Target, a gamma-glutamylcyclotransferase AIG2-like domain-containing protein from Gallaecimonas: MSAAPFAELPLFVYGTLRRGAGTPLARRLASQGHYLGQGLCRGLLYRVDHYPGWVPGDGWVTGDLYLVPPTLRAALDAYEECGPGFAEPWEYRPQGVLAWLRGRPLAACLYRYQRPVEATMLIASGDFFQP

Starting binder, a nanobody (VHH) of 121 residues: QVQLVESGGGLVQAGGSLRLSCAASGFTDRIRYYRWYRQAPGKEREWVAAIYRRDGSTYYADSVKGRFTISRDNAKNTVYLQMNSLKPEDTAVYYCNVRVTLPDGTPERYWGQGTQVTVSA

Backbone model:
């Protein structure tokens, strides 16, 4: 994959970047991005200590969708330490997914968690705000 | 604030061994992973090895694979780099680096001051 893959797609955020999460990066995303709404994607959500991770799977994950300017997207990738300019191992990797926004599908990008997960880490609701 | 203190560097002949240590303090329960980097004079800093705090998985740059071993002691919040079969090209300042998630959710990186390793022919 090239640097900043899927950079032109809406960003699906499911954890510490969600609208209302209260983190500095979530606020920056809310102020500098364009909020499209709350959506869903297929997959499973796991609690990794103090933050979540999305992996492929047979479930539903709640998130927020944003159009993200290229400079902000590059900053988010740098904060996640993923992409060609960053040393392995990448804890997260950008990945294309199908998201659902108000009943309509759209192509989106999320940060896929790449480290092992175990059943005890599952967020059964699929929603980081409803653990 | 996370503080990192490296130690264990020194002068060693080619073929020898050194063990580096990096002791972390502050927010140590929020460390995601430890990494070692190195920087030789006139060169860019390069990644050497990494270990995930939670599951202990390890990763190495190709140039050190089989010669270096990264390990950690979570009770002491310390990461180690065992360097065997050292070569003159391993001469560099070695830096400890950690990735953390601060209590407010901010991801941050912290660097140690570095420890010099010099490998003579």
């Amino acid at each position: 994959m090239s640097a900043a893959p899927f950079a032109e797609l809406p960003l699906f955020v499911y954890g510490t970047l969600r609208r209302g999460a209260g983190t500095p990066l979530a606020r920056r995303l809310a102020s500098q991005g364009h909020y499209l709404g709350q959506g869903l994607c297929r997959g499973l959500l796991y609690r990794v200590d103090h933050y979540p991770g999305w992996v492929p799977g047979d479930g539903w994950v709640t998130g927020d969708l944003y159009l993200v300017p290229p400079t902000l997207r590059a900053a988010l990738d740098a904060y996640e330490e993923c992409g060609p300019g960053f040393a392995e191992p990448w804890e997260y990797r950008p990945q294309g997914v199908l998201a659902w926004l108000r009943g309509r599908p759209l192509a989106a990008c999320l940060y896929r968690y790449q480290r092992p997960v175990e059943a005890t880490m599952l967020i059964a609701s699929g929603d980081f705000f409803q653990p | 604030q996370v503080q990192l203190v490296e130690s264990g560097g020194g002068l060693v002949q080619a073929g020898g061994s050194l063990r580096l240590s990096c002791a972390a303090s502050g927010f140590t329960d929020r460390i995601r992973y430890y990494r070692w980097y190195r920087q030789a004079p006139g060169k860019e800093r390069e990644w050497v090895a990494a270990i995930y705090r939670r599951d202990g998985s390890t990763y190495y740059a190709d140039s050190v694979k089989g010669r270096f071993t990264i390990s950690r002691d979570n009770a002491k919040n310390t990461v180690y780099l065992q360097m065997n079969s050292l070569k003159p090209e391993d001469t560099a300042v070695y830096y400890c680096n950690v990735r953390v998630t601060l209590p407010d959710g901010t991801p941050e990186r912290y660097w140690g001051q570095g420890t010099q390793v010099t490998v003579s022919a």

The site spans helices, strands and loops of the target. It includes the acidic E81 and E91, the basic R115, and the nonpolar or aromatic surfaces of P24, L25, H50, Y51, Y79, P89 and M121. In the starting design, CDR1 reaches target H50, Y51, E81 and E91, CDR2 lies against target P89, E91, R115 and M121, and CDR3 meets target P24, L25, Y79 and E81. Numbering is sequential along each chain and follows no antibody scheme. All structures and outcomes here are computed predictions, with none measured by experiment.

For D55M, the model expects binding to fall relative to the starting design. Binder D55, in CDR2, forms a salt bridge with target R115, which an uncharged methionine cannot keep. That loss is a plausible cause, although the mutant has no reliable modelled placement on the target to confirm it.

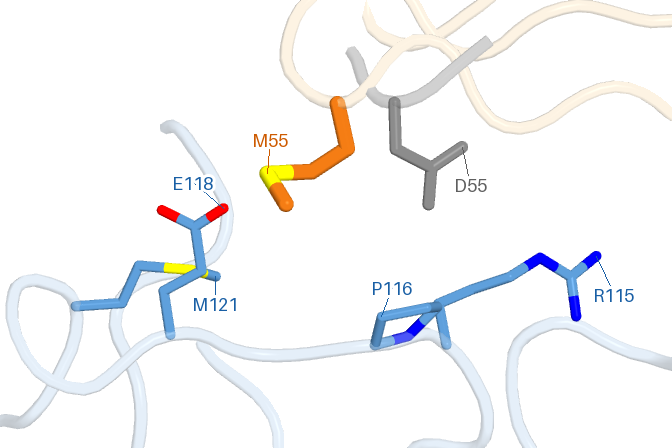
D55M beside target R115, P116, E118 and M121, with the old side chain in gray, the new one in orange and target residues in blue. In every panel, a dashed line is a polar contact in that particular model; the text goes by what most predictions agree on, which may be fewer bonds.

In this binder, R54I reduces predicted binding. The CDR2 arginine rests against target M121, whereas the isoleucine mutant cannot be docked with confidence. A shorter, branched side chain may lack the reach or the charge that suits this position. The starting design remains the running best.

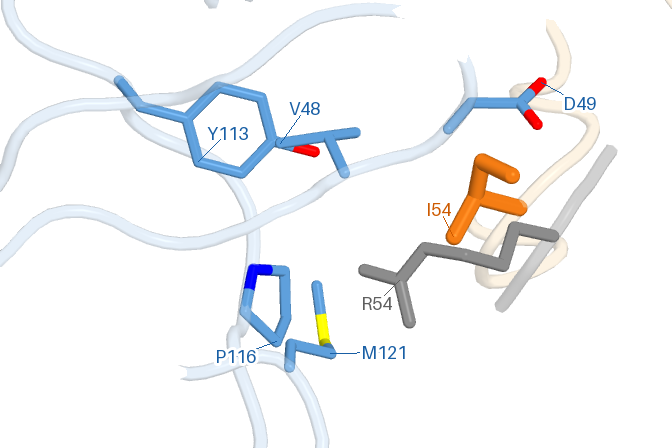
R54I with target V48, D49, Y113, P116 and M121.

G105E is evaluated for its effect on binding to the target, and the computed call is unfavorable. Binder G105, in CDR3, only grazes target T23. With glutamate there, the arrangement of the complex is uncertain; an added charge may be poorly accommodated, but the contacts cannot settle this. The change is dropped.

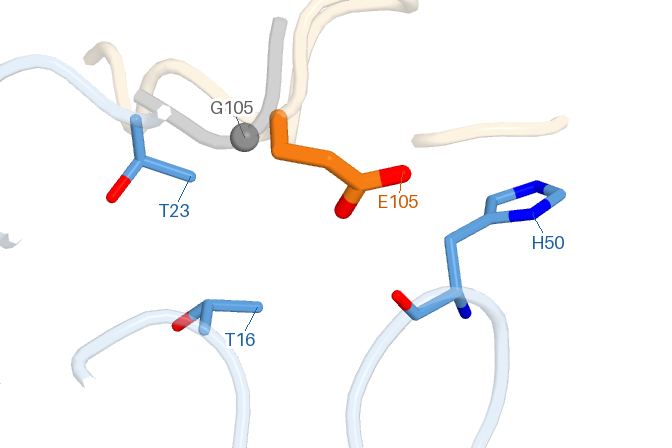
G105E near target T16, T23 and H50.

Y33N/R99K is predicted to strengthen binding to the target. In CDR1, Y33 hydrogen-bonds to target E81, while N33 makes no lasting contact. In CDR3, K99 does what R99 did, hydrogen-bonding to the backbone of target Y79 and lying against target E81 in a salt bridge. These contacts do not explain the gain, and neither change can be credited alone. Both are carried into the new running best.

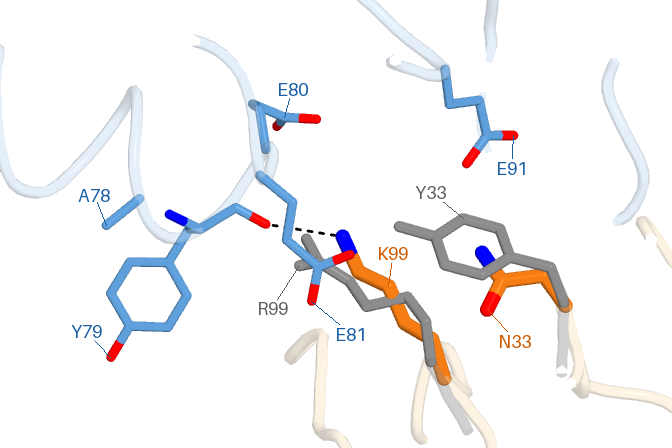
Y33N/R99K with target A78, Y79, E80, E81 and E91.

For this binder, G105K hinders modelled binding. The glycine's light touch on target T23 gives way to a complex that cannot be positioned reliably. Both a negative and a positive side chain have now fared worse here, which suggests that the sign of the charge is not the issue. The running best keeps G105.

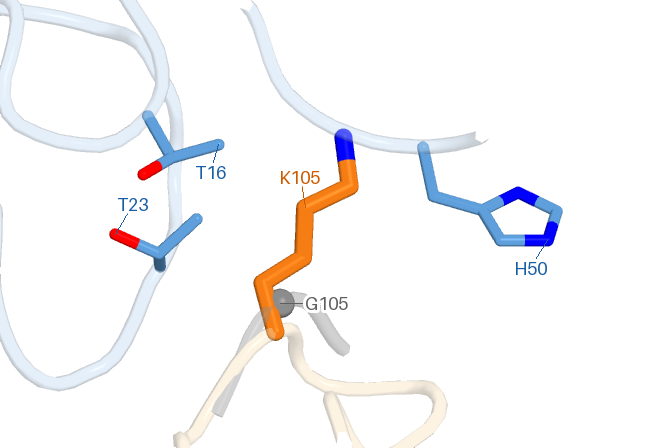
G105K near target T16, T23 and H50.

For S57D, the model expects binding to rise. The CDR2 serine hydrogen-bonds to target R115, and aspartate turns this into a salt bridge. A second carboxylate beside that arginine, alongside binder D55, is the likely benefit. D55 also gains packing against target P116, while binder Y59 loses its packing against target R115. S57D joins the running best.

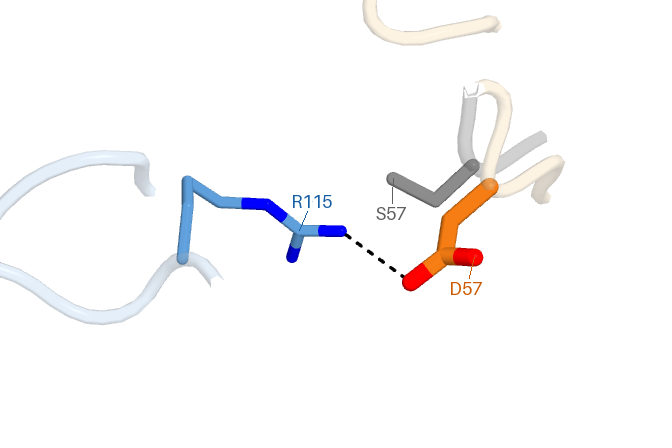
S57D beside target R115.

In this binder, D55N/D57P sharply reduces predicted binding. Both CDR2 salt bridges to target R115 disappear. Binder N55 only skims target P116, V117, E118 and M121, and binder P57 sits against target P116. Losing both charges probably matters, and proline may also constrain the loop, but the two changes are not separated. Neither is kept.

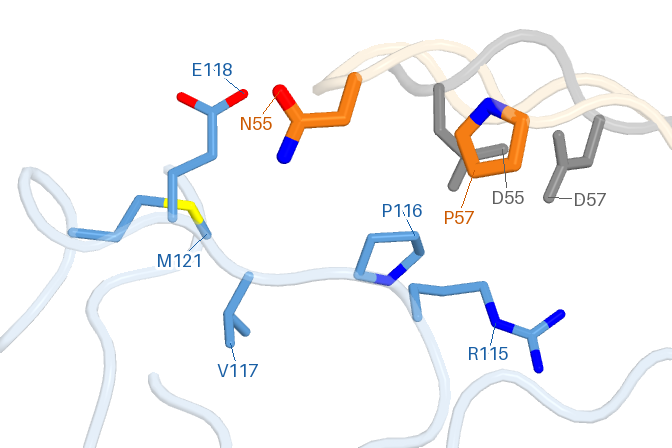
D55N/D57P with target R115, P116, V117, E118 and M121.

For K99Y, the computed call on binding is strongly unfavorable. Binder K99 pairs with target E81 and hydrogen-bonds to the backbone of target Y79, whereas the tyrosine mutant yields no dependable bound structure. Arginine and lysine both make these contacts, so the position appears to favor a flexible cation over a bulky neutral ring. K99 stays.

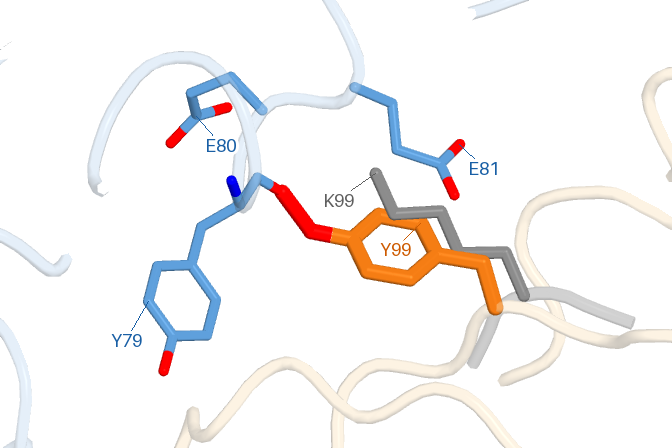
K99Y with target Y79, E80 and E81.

Y59I/D104Q is predicted to weaken binding to the target greatly. In CDR2, Y59 lies against target P89 and hydrogen-bonds to target R115; in CDR3, D104 rests on target P24. The model cannot place the double mutant confidently. Isoleucine lacks both the ring and the hydroxyl of tyrosine, which may account for the loss, though D104Q could also contribute. The running best is unchanged.

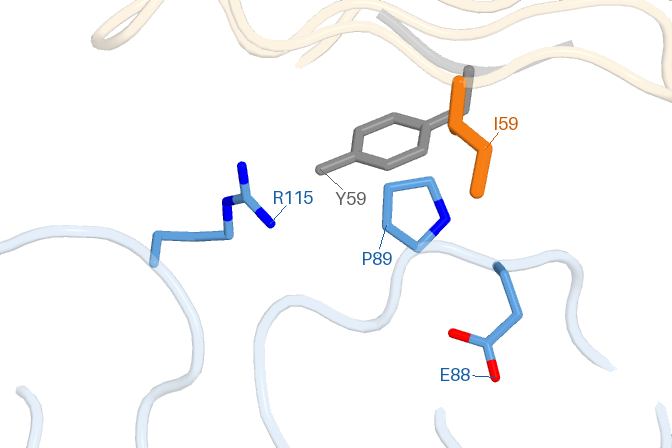
Y59I with target E88, P89 and R115.

For this binder, Y52F/G105Y helps modelled binding. In CDR2, F52 keeps the packing against target P89, E91 and R115 but gives up the tyrosine's hydrogen bonds to the backbone of target P89 and E91. Binder Y105 spreads over target T16, T23 and H50, where glycine made almost no contact, and binder T101 gains packing against target Y51. A neutral ring may suit this surface better than the charged residues did, although its contribution is not isolated. Both changes are carried forward.

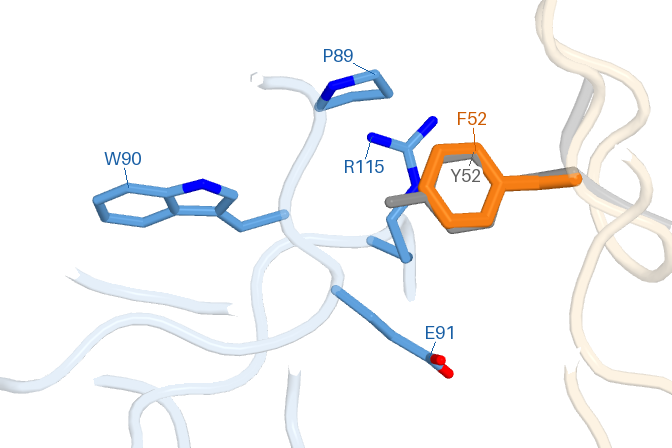
Y52F with target P89, W90, E91 and R115.

For D55M, now made on this running best, the model expects binding to rise. Methionine gives up the salt bridge to target R115, keeps contact with target P116 and extends to target E118. Elsewhere, the backbone of binder D29 gains a hydrogen bond to target H50, binder R35 gains one to the backbone of target E88, and framework W47 settles against target A87. Binder D57 loses its own salt bridge to target R115, and binder T101 leaves target Y51. The same change was unfavorable in the starting design, so its value seems to depend on the intervening changes, perhaps through a shift in how the binder sits. M55 enters the running best.

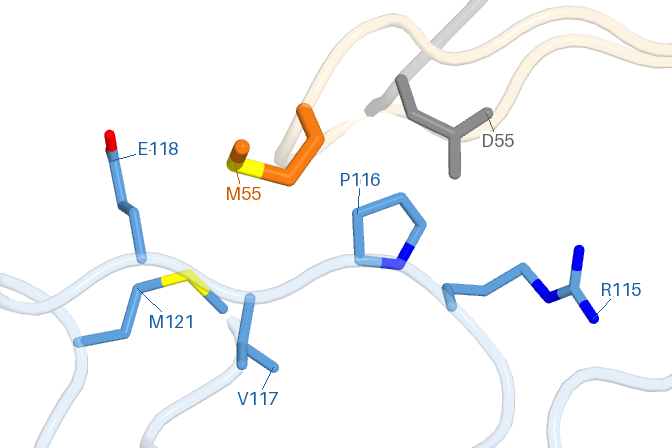
D55M with target R115, P116, V117, E118 and M121.

In this binder, R53L does not appreciably alter predicted binding. The CDR2 arginine only brushes target D49, and leucine has no persistent contact, while binder R54 gains a hydrogen bond to the backbone of target V48. Position 53 therefore seems peripheral. The running best retains R53.

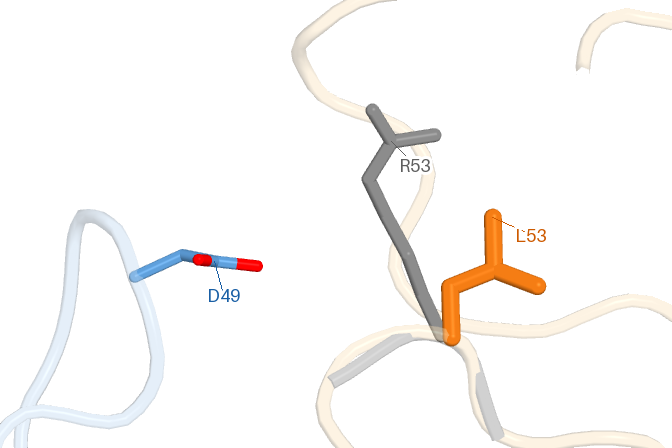
R53L near target D49.

R54N is evaluated for its effect on binding, and the computed call is unfavorable. In the running best, binder R54 lies along target V48, D49 and M121 and forms salt bridges with target D49 and E118. Asparagine keeps the packing against V48 and M121 but neither salt bridge, though binder R35 gains a hydrogen bond to the backbone of target A87. Together with R54I, this points to a preference for a long, positive side chain. R54 stays.

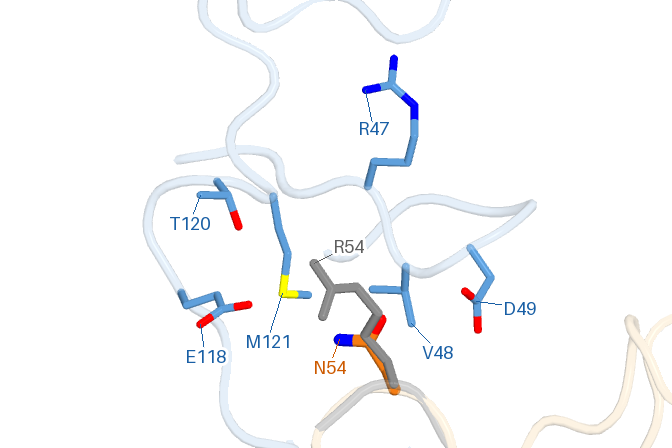
R54N with target R47, V48, D49, E118, T120 and M121.

D57S/Y105G, which restores two starting residues, is predicted to weaken binding to the target. Binder position 57 rests against target P116 as either aspartate or serine. At binder position 105, the ring's packing against target T16, T23 and H50 shrinks to a glancing contact with T23. The contacts suggest the ring as the larger loss, but the paired changes leave this unproven. Neither is adopted.

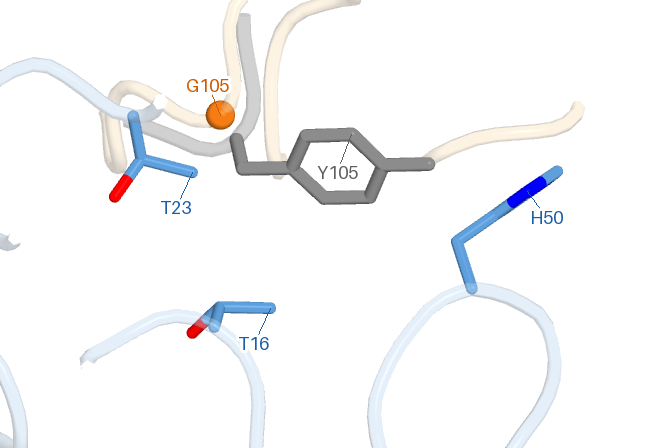
Y105G near target T16, T23 and H50.

For this binder, F52Y/D104N hinders modelled binding. Binder Y52 hydrogen-bonds to the backbone of target P89 and still lies against target E91 and R115, but no longer packs against the proline. Binder N104 meets target P24 as aspartate did, and binder R35 loses its hydrogen bond to the backbone of target E88. Either the added hydroxyl or the removed charge could be responsible. The running best stands.

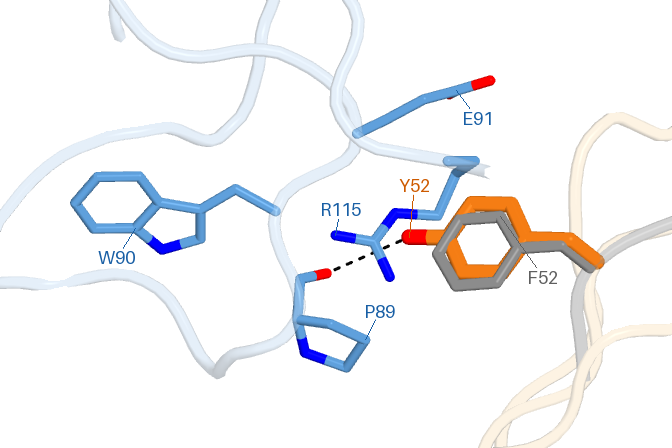
F52Y, from F52Y/D104N, with target P89, W90, E91 and R115.

For F52Y/D104M, the model expects binding to fall. Binder Y52 again trades packing against target P89 for a hydrogen bond to its backbone, and binder M104 only grazes target P24 and R27. Binder T106 gains packing against target L25 and Y79. However, binder R32 and R35 lose hydrogen bonds to target Y51 and the E88 backbone, respectively, and binder Y105 comes away from target T16. The cost cannot be assigned to either change alone, and both are dropped.

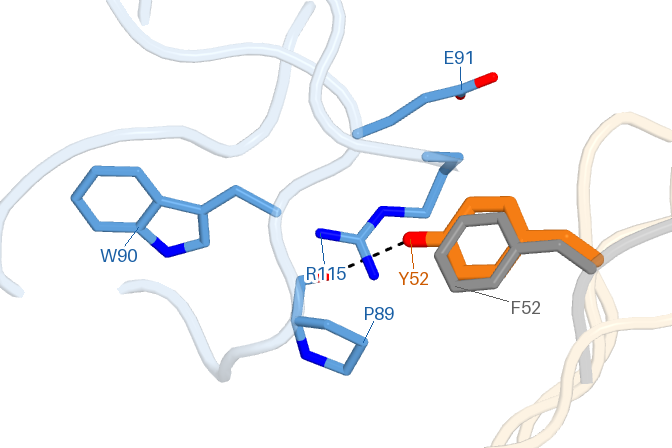
F52Y, from F52Y/D104M, with target P89, W90, E91 and R115.

The best design overall carries Y33N/Y52F/D55M/S57D/R99K/G105Y. It is predicted to bind far better than the starting design, and its interface is modelled with confidence.

Final sequence: QVQLVESGGGLVQAGGSLRLSCAASGFTDRIRNYRWYRQAPGKEREWVAAIFRRMGDTYYADSVKGRFTISRDNAKNTVYLQMNSLKPEDTAVYYCNVKVTLPDYTPERYWGQGTQVTVSA

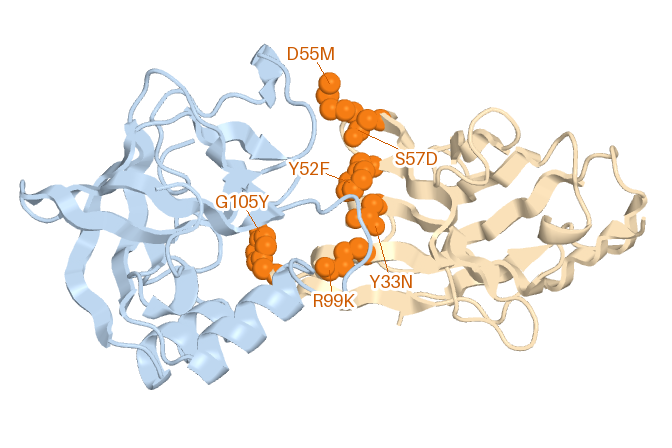
The whole final complex, with the target in pale blue, the binder in pale orange and the side chains that differ from the start as orange spheres.

The predictions favor a binder that meets the target's acidic residues with long, positive side chains: binder K99 and R109 at target E81, binder R32 at target E91, and binder R54 between target D49 and E118. Around these they favor rings, with binder F52 and Y59 against target P89 and R115, and binder Y105 across target T16, T23 and H50, although the evidence for each comes from paired changes. Framework Y37 and W47 add packing at target A87, and binder P107 covers target L25 and Y79.

Near target R115 and P116, the preference depends on context. Aspartate at binder position 57 is favored when it can pair with R115, while methionine at position 55 is favored only after other changes are in place. The predictions argue against replacing the cations at binder positions 54 and 99 with neutral residues, and against glutamate or lysine at 105. They also disfavor D55N/D57P and every pair tried that replaces D104 together with F52 or Y59.